Reading a minibinder interface on a GntR-type HTH domain

The binder covers a surface formed by two target helices and the loops beside them, where aliphatic and aromatic side chains lie among polar and charged ones. The target is an HTH gntR-type domain-containing protein from Actinomycetes, and the binder is a helical minibinder of 83 residues.

Target sequence: MPDTTAPLFRQIATLIEDLIVDGTLKPGDRAPSINELAAFHRINPATARKGLGVLFDAHILFKRPGIGMFVTDDAPRLARERREAAFTASFLVPLVDESIKLGLTHSYVHALLDQVAESRGLYR

Starting binder sequence: SDDFDFDGAGFEDMDDILAAHAAGGDPKETLRRLLRSLLNAAAYARKQKNPSPAMRAYLPRTLRHLASMLGDFIRRHRAALLQ

Predicted starting complex, target first:
């Protein structure tokens, strides 16, 4: 799920990346166009282009001039690597920092994690 | 024609709605605006009779994201909304 406090162009990039990670968009597929994104989100085309640009700069999309942006052969791997590289900073550090603020013990944090993991299917 | 009209009727960006709320908005009015924004986005998606393959993939995921934003707001303001 994209961070709802991030700028819209970054949320657009994350939504498209999610489709690549889960296999809905495959290598060689066309990504949503600048015009389609701008029309749906009711934003300036420059903002939509900026969102696609995040994925272009990450080598997840490539450009066919005059045609559009397309999913690279390496996109599924690169998207997963980006997500894994960011995982600790994006999720674990905030979890630990909030746990410290609340005075939670390590055993209690582990028990909470197990509860959530079980209820959401991580262990299945 | 209307295909290039960025000021199309009826939906407000949820990020703008939430920013206005943070500046001192009423939670019930903010909820109404968020719901209107989601319903208008859903109506726009439904009006796309033959969306591109890329948009056919993108629209359902994005509508789910917008619904999640609404749900997060409801959970954060549950007490005020139940009054």
């Amino acid at each position: 799920m994209p961070d709802t406090t991030a700028p819209l162009f970054r949320q657009i990039a994350t939504l498209i990346e999610d489709l690549i990670v889960d296999g809905t968009l495959k290598p060689g597929d066309r990504a949503p166009s600048i015009n389609e994104l701008a029309a749906f989100h009711r934003i300036n085309p420059a903002t939509a282009r900026k969102g696609l640009g995040v994925l272009f700069d990450a080598h997840i999309l490539f450009k066919r001039p005059g045609i559009g942006m397309f999913v690279t052969d390496d996109a599924p791997r690169l998207a997963r690597e980006r997500r894994e590289a960011a995982f600790t900073a994006s999720f674990l550090v905030p979890l630990v920092d909030e746990s410290i603020k609340l005075g939670l013990t390590h055993s209690y944090v582990h028990a909470l994690l197990d509860q959530v993991a079980e209820s959401r299917g991580l262990y299945r | 024609s209307d295909d290039f009209d960025f000021d199309g009727a009826g939906f407000e960006d949820m990020d703008d709605i939430l920013a206005a709320h943070a500046a001192g908005g009423d939670p019930k009015e903010t909820l109404r605006r968020l719901l209107r924004s989601l319903l208008n986005a859903a109506a726009y998606a439904r009006k796309q009779k033959n969306p591109s393959p890329a948009m056919r993939a993108y629209l359902p995921r994005t509508l789910r994201h917008l619904a999640s934003m609404l749900g997060d707001f409801i959970r954060r303001h549950r007490a005020a909304l139940l009054q």

All structures and binding effects described here are computed, and none has been measured. Each candidate is made from, and compared with, the working design, meaning the best one so far. Mutations always refer to the binder.

1. M69Q changes a helix 3 methionine that rests on the target's Thr4. The mutation is predicted to be harmless but brings no gain, so Met69 stays. The glutamine only grazes the target's Gln11, which suggests that the Thr4 contact matters little in this design.

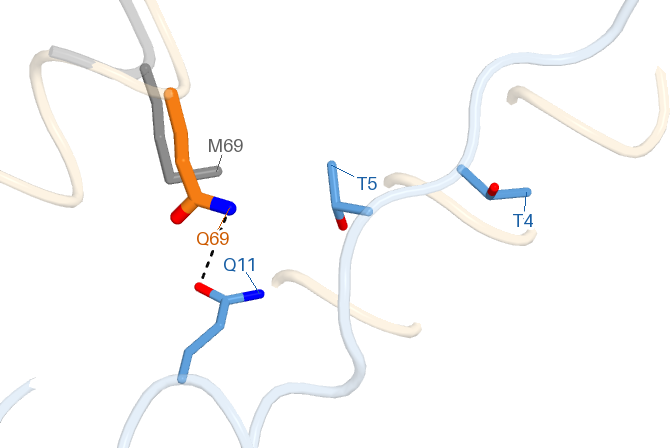
M69Q near target Thr4, Thr5 and Gln11, with the old side chain gray, the new one orange and target residues blue. In every panel, a dashed line is a polar contact in that particular model; some don't hold up in repeat predictions, and the text doesn't count them.

2. L63F enlarges a helix 3 leucine that lies against the target's Phe40. This is predicted to be harmful, and Leu63 is retained. The candidate cannot be placed reliably on the target, so crowding by the ring is only a guess.

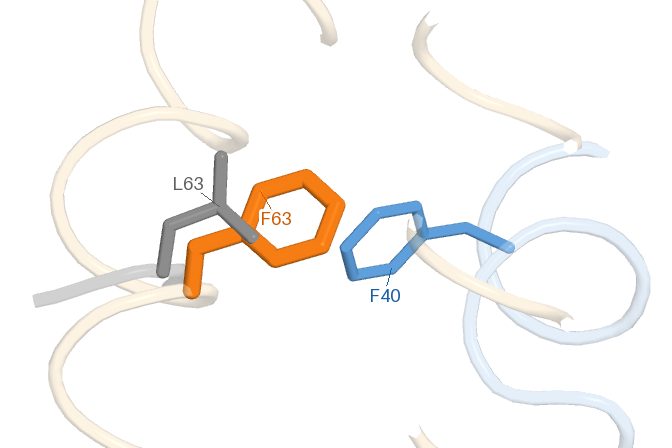
L63F beside target Phe40.

3. R61K+T62A+M69R alters helix 3. Binder Arg61 touches target Leu19 and forms a salt bridge with target Asp22, binder Thr62 meets target Leu15 and Phe40, and binder Met69 meets target Thr4. The combination is predicted to be helpful and becomes the working design. The lysine keeps both of Arg61's contacts and adds target Leu15 and Asp18, the alanine touches only Phe40, and the new arginine still meets Thr4. A smaller residue at 62 may let the lysine settle against the target helix, but no mutation can be credited alone.

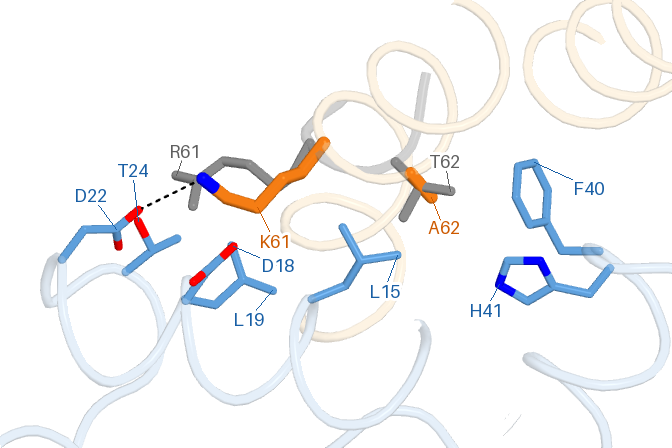
R61K and T62A among target Leu15, Asp18, Leu19, Asp22 and Phe40.

4. D13W+A41F replaces a loop aspartate that brushes target His41, Arg42 and Ile43, and a helix 2 alanine that sits on target Phe40. The pair is predicted to be very harmful and is dropped. No dependable bound arrangement emerges. Either ring may be too bulky for its site.

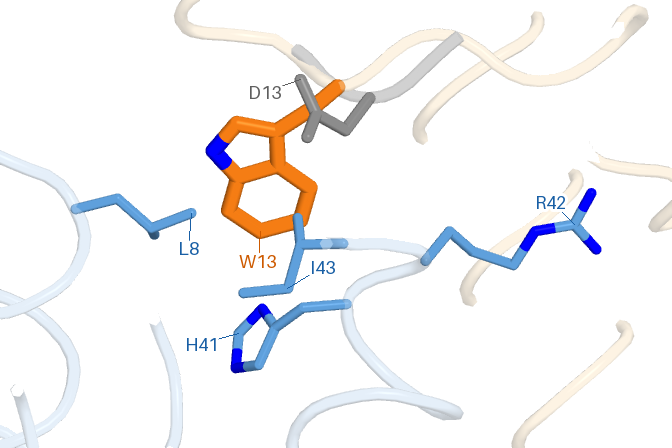
D13W near target Leu8, His41, Arg42 and Ile43.

5. R69M restores methionine where the arginine touches target Thr4. Predicted to be helpful, it is carried forward. The Thr4 contact persists, while binder Met14 gains target Leu8 and binder Met55 gains target Phe40. Since glutamine was tolerated, this position may simply prefer an uncharged side chain. The gain in candidate 3 therefore probably comes from position 61, position 62 or both.

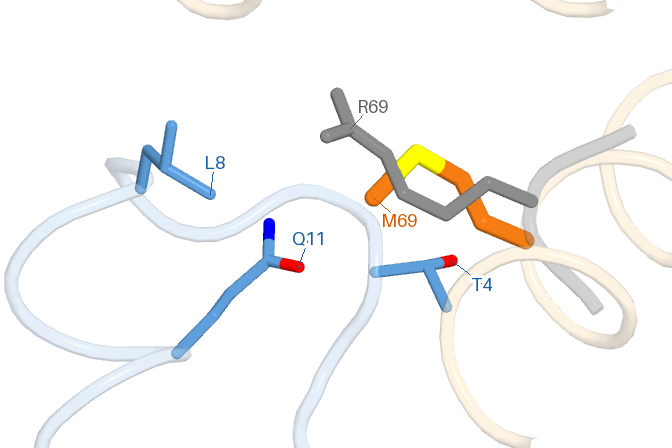
R69M with target Thr4, Leu8 and Gln11.

6. L66T shortens another helix 3 leucine in contact with target Phe40. It is predicted to be harmful, so Leu66 remains. Threonine hardly reaches the ring, and binder Asp13 loses target Ile43. The likely cost is poorer nonpolar cover for Phe40, and threonine also suits a helix less well.

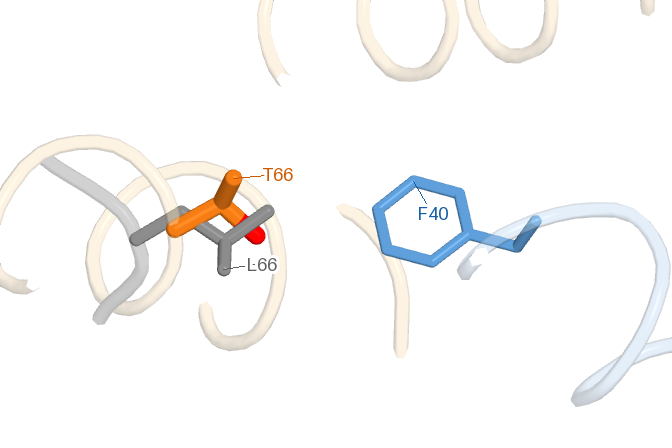
L66T next to target Phe40.

7. F4I+S52H changes two loop residues: a phenylalanine that skims target Ala38 and a serine hydrogen-bonded to target Glu36. The pair is predicted to be harmless, leaving the working design as it is. The isoleucine makes no lasting contact, while the histidine leans on target Arg30 and hydrogen-bonds to it. Binder Met14 and Met55 lose the contacts gained in candidate 5, and the new Arg30 interaction may offset the losses.

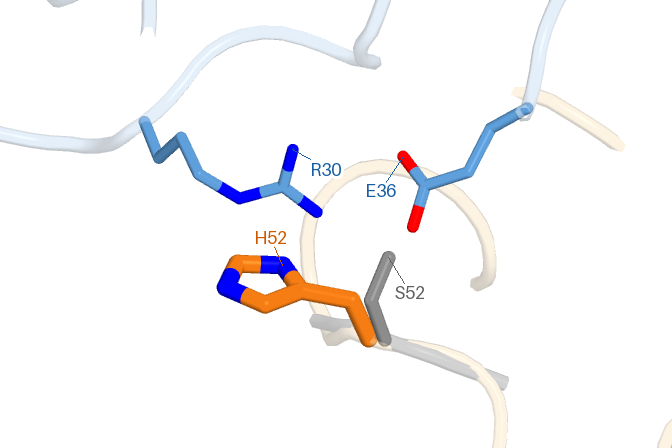
S52H with target Arg30 and Glu36.

8. F6W+Y44L replaces a loop phenylalanine with no stable target contact and a helix 2 tyrosine lying across target Ala39 and Phe40. Together they are predicted to be very harmful, and neither is kept. The tryptophan also finds no partner, and the leucine reaches only Ala39. Lost aromatic packing on Phe40 is the likeliest cause, although Y44L is not tested alone.

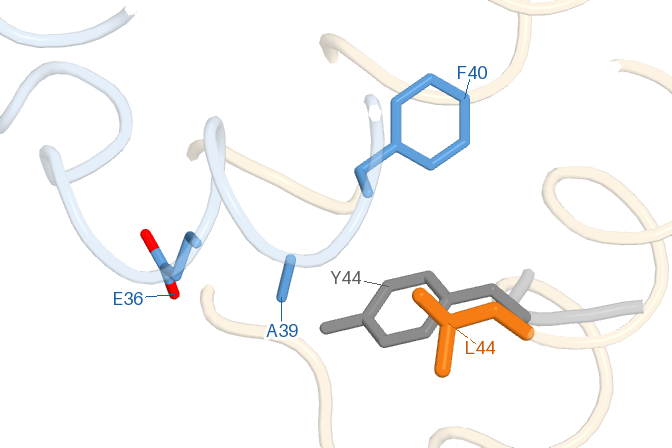
Y44L beside target Glu36, Ala39 and Phe40.

9. D15L+Y58W changes a helix 1 aspartate, hydrogen-bonded to the backbone of target Leu8, and a helix 3 tyrosine. The tyrosine nestles among target Leu15, Ile16, Leu19, Pro32, Leu37, Phe40 and His41, and hydrogen-bonds to the last. This candidate is predicted to be very harmful and is set aside. The leucine touches Leu8 and the tryptophan reaches target Ile12, but both hydrogen bonds vanish, as do the ring's contacts with Leu19 and Phe40. The binder shifts and its loop contacts rearrange, plausibly because the pocket fits tyrosine better than the larger indole.

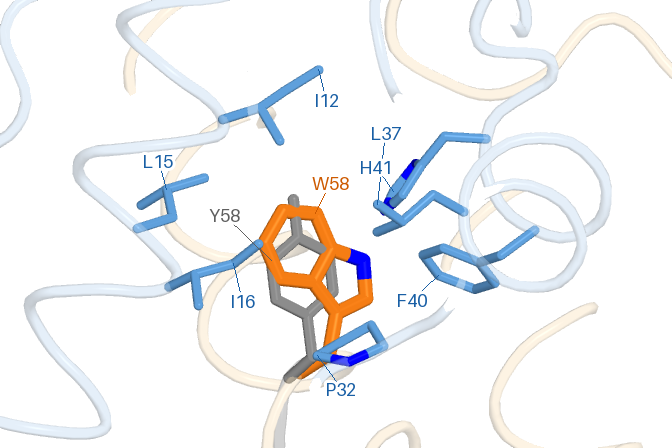
Y58W among target Ile12, Leu15, Ile16, Pro32, Leu37, Phe40 and His41.

10. A20D+R78A alters residues in helices 1 and 3, neither in steady contact with the target. The change is predicted to be harmless and is not adopted. The new side chains also stay clear of the target, which probably explains the lack of effect.

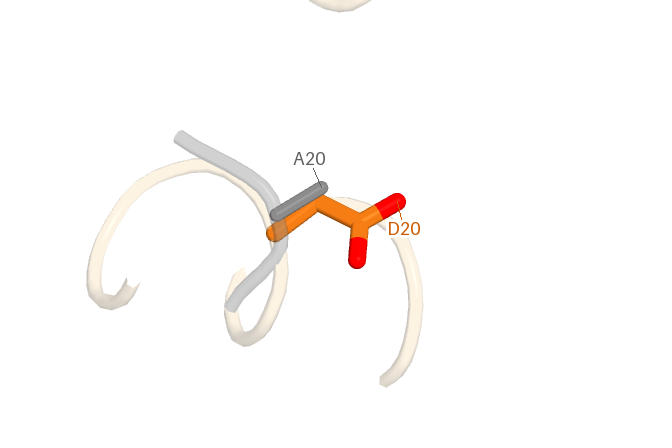
A20D, with no target residue near enough to draw.

11. M55Y+K61M replaces the methionine resting on target Pro32, Glu36 and Phe40, and the lysine that lies along target Leu15, Asp18 and Leu19 and pairs with Asp22. The mutations are predicted to be very harmful and are discarded. The binder's placement is too uncertain to assign contacts. Methionine cannot form the salt bridge and tyrosine may crowd its site, but their shares are unknown.

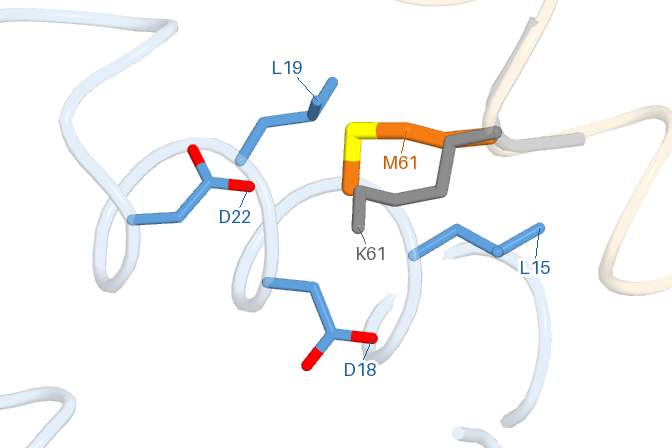
K61M, with the variant laid onto the earlier design's pose, near target Leu15, Asp18, Leu19 and Asp22.

12. F6V+H65V changes the noncontacting loop phenylalanine and a helix 3 histidine that touches target Pro2, Thr4 and Leu15 and hydrogen-bonds to target Gln11. The working design stands, as this pair is predicted to be harmful. Binder Val6 has no partner, and binder Val65 keeps only Leu15. Binder Lys61 also loses target Leu15 and Asp18, and binder Met14 loses target Leu8. Valine presumably lacks the reach and polarity needed at 65.

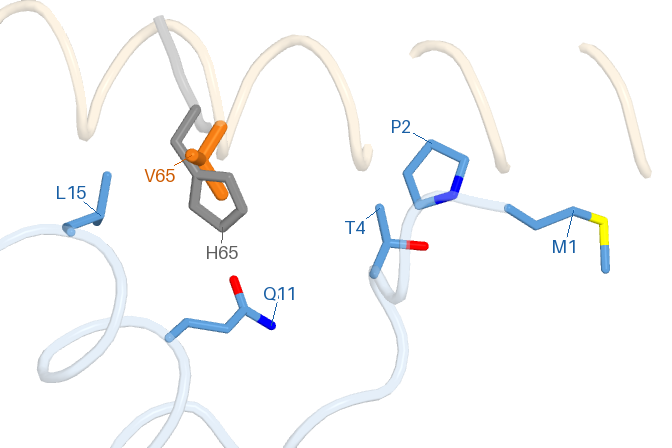
H65V with target Pro2, Thr4, Gln11 and Leu15.

13. E12I+D15L+R76D replaces a loop glutamate grazing target Arg42, the aspartate bonded to the backbone of target Leu8, and a helix 3 arginine grazing target Thr4 and Thr5. The set is predicted to be harmful and is left behind. The isoleucine meets target Leu8 and Ile43, the leucine scarcely reaches Thr4, and the new aspartate has no partner. Binder Phe11 moves from target Arg42 to Leu8 and His41, while binder Asp13 and Met14 lose contacts. The added nonpolar packing may not repay the lost hydrogen bond.

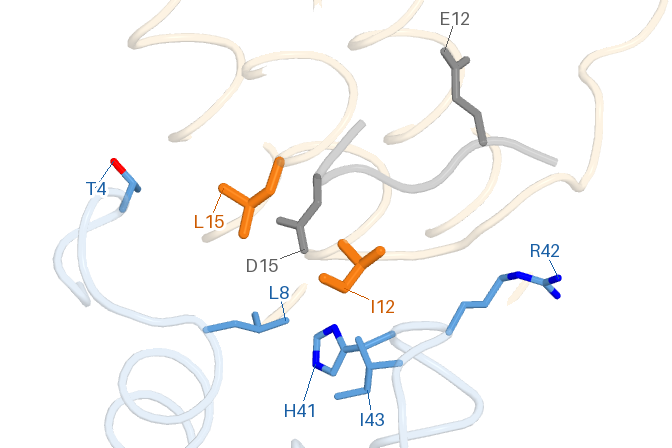
E12I and D15L, with the old binder laid onto the new pose, near target Thr4, Leu8, Arg42 and Ile43.

14. D15E+H65L revisits the aspartate bonded to target Leu8 and the histidine bonded to target Gln11. Predicted to be harmful, the pair is not taken up. The glutamate preserves the backbone bond and adds packing, whereas the leucine merely touches Gln11. Binder Met14, Met55 and Tyr58 lose target Leu8, Pro32 and Leu19, respectively. Read with candidate 12, this points to the missing histidine, without isolating it.

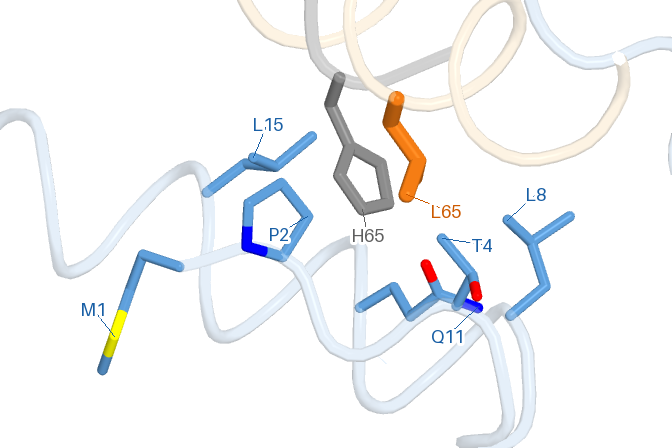
H65L near target Pro2, Thr4, Leu8, Gln11 and Leu15.

15. D13I+A41R changes the loop aspartate, now resting on target Ile43, and the alanine on target Phe40. This candidate is predicted to be helpful and takes over as the working design. Both new side chains lie against target Arg42, and the arginine also touches Phe40 and hydrogen-bonds to the backbone of target Ala39 and Phe40. Binder Asp15 switches its hydrogen bond to target Gln11, while binder Met14 and Met55 lose target Leu8 and Phe40, respectively. Carbonyls exposed at a helix end welcome hydrogen-bond donors, which may explain the gain, though D13I could contribute.

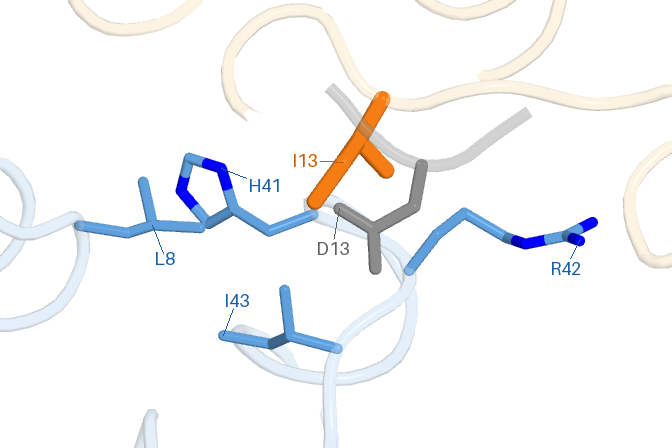
D13I, with the old binder laid onto the new pose, near target Leu8, His41, Arg42 and Ile43.

16. F6N+R41N replaces the phenylalanine, now brushing target Arg42, and the arginine bonded to target Ala39 and Phe40. The exchange is predicted to be harmless, and binder Phe6 and Arg41 stay. Binder Asn6 has no steady partner, while binder Asn41 touches Phe40, bonds to its backbone and also bonds to Arg42. A shorter polar side chain apparently serves about as well.

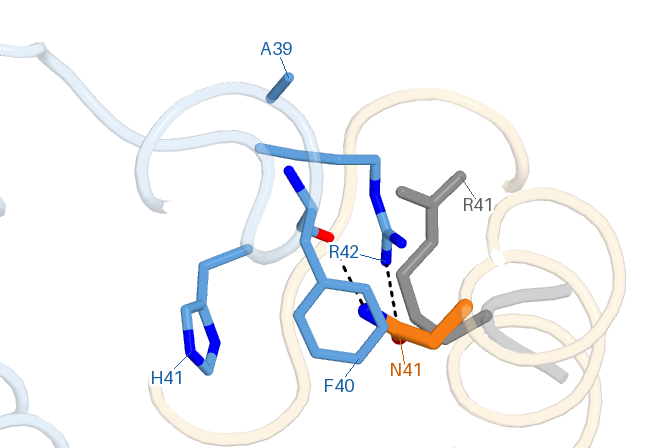
R41N beside target Ala39, Phe40, His41 and Arg42.

17. D7W+R41Y+K61M changes a loop aspartate with no stable contact, the same backbone-bonding arginine, and the lysine paired with target Asp22. The combination is predicted to be very harmful and is rejected. The tryptophan finds no partner, the tyrosine touches target Phe40 and His41 and bonds to the latter's backbone, and the methionine keeps only target Asp18 and Leu19. The binder shifts, and its Asp15 and Met55 lose target Gln11 and Pro32, respectively. Both candidates containing K61M fare badly, which suggests, without proving, that the salt bridge matters.

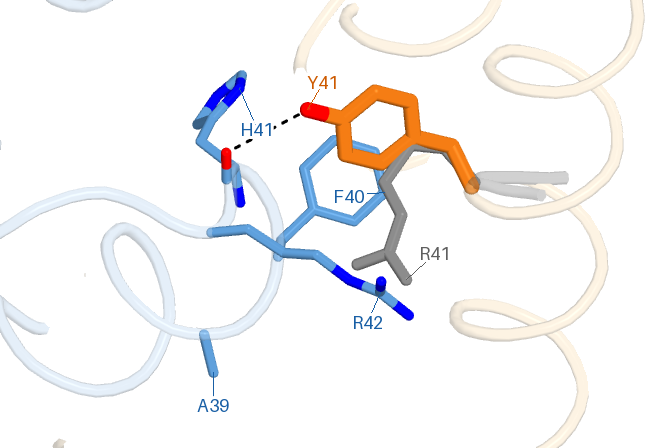
R41Y beside target Ala39, Phe40, His41 and Arg42.

The best design overall is candidate 15, which carries D13I+A41R+R61K+T62A relative to the start. It is predicted to bind far better than the starting design, and its interface is modelled with confidence.

Final binder sequence: SDDFDFDGAGFEIMDDILAAHAAGGDPKETLRRLLRSLLNRAAYARKQKNPSPAMRAYLPKALRHLASMLGDFIRRHRAALLQ

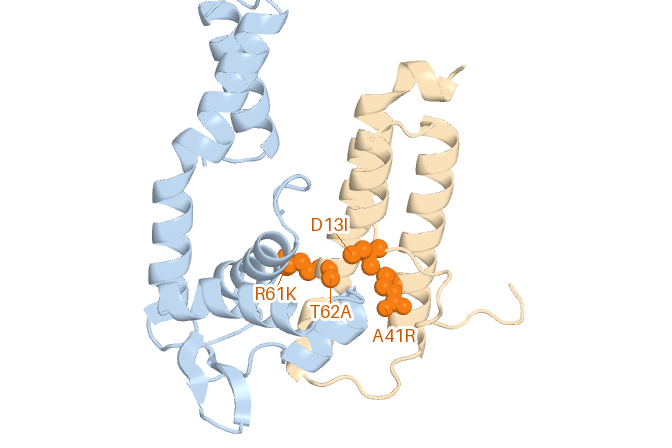
The final complex, with the target pale blue, the binder pale orange and side chains that differ from the start as orange spheres.

The predictions favor an interface carried mainly by binder helix 3: a tyrosine at 58 that fills the hydrophobic pocket and bonds to target His41, a positive side chain at 61 facing target Asp22, and a histidine at 65 reaching target Gln11. Lysine at 61 does well together with a small residue at 62. Target Phe40 is best surrounded by binder Tyr44 and the leucines at 59, 63 and 66.

At the binder's edges, the predictions favor a flexible hydrogen-bond donor such as arginine or asparagine at 41, alongside isoleucine at 13, a hydrogen-bond acceptor at 15 and an uncharged residue at 69. They disfavor phenylalanine at 63 and threonine at 66. On the weaker evidence of combined mutations, they also disfavor new or larger rings at 13, 41, 55 and 58, and nonpolar replacements at 15, 61 and 65.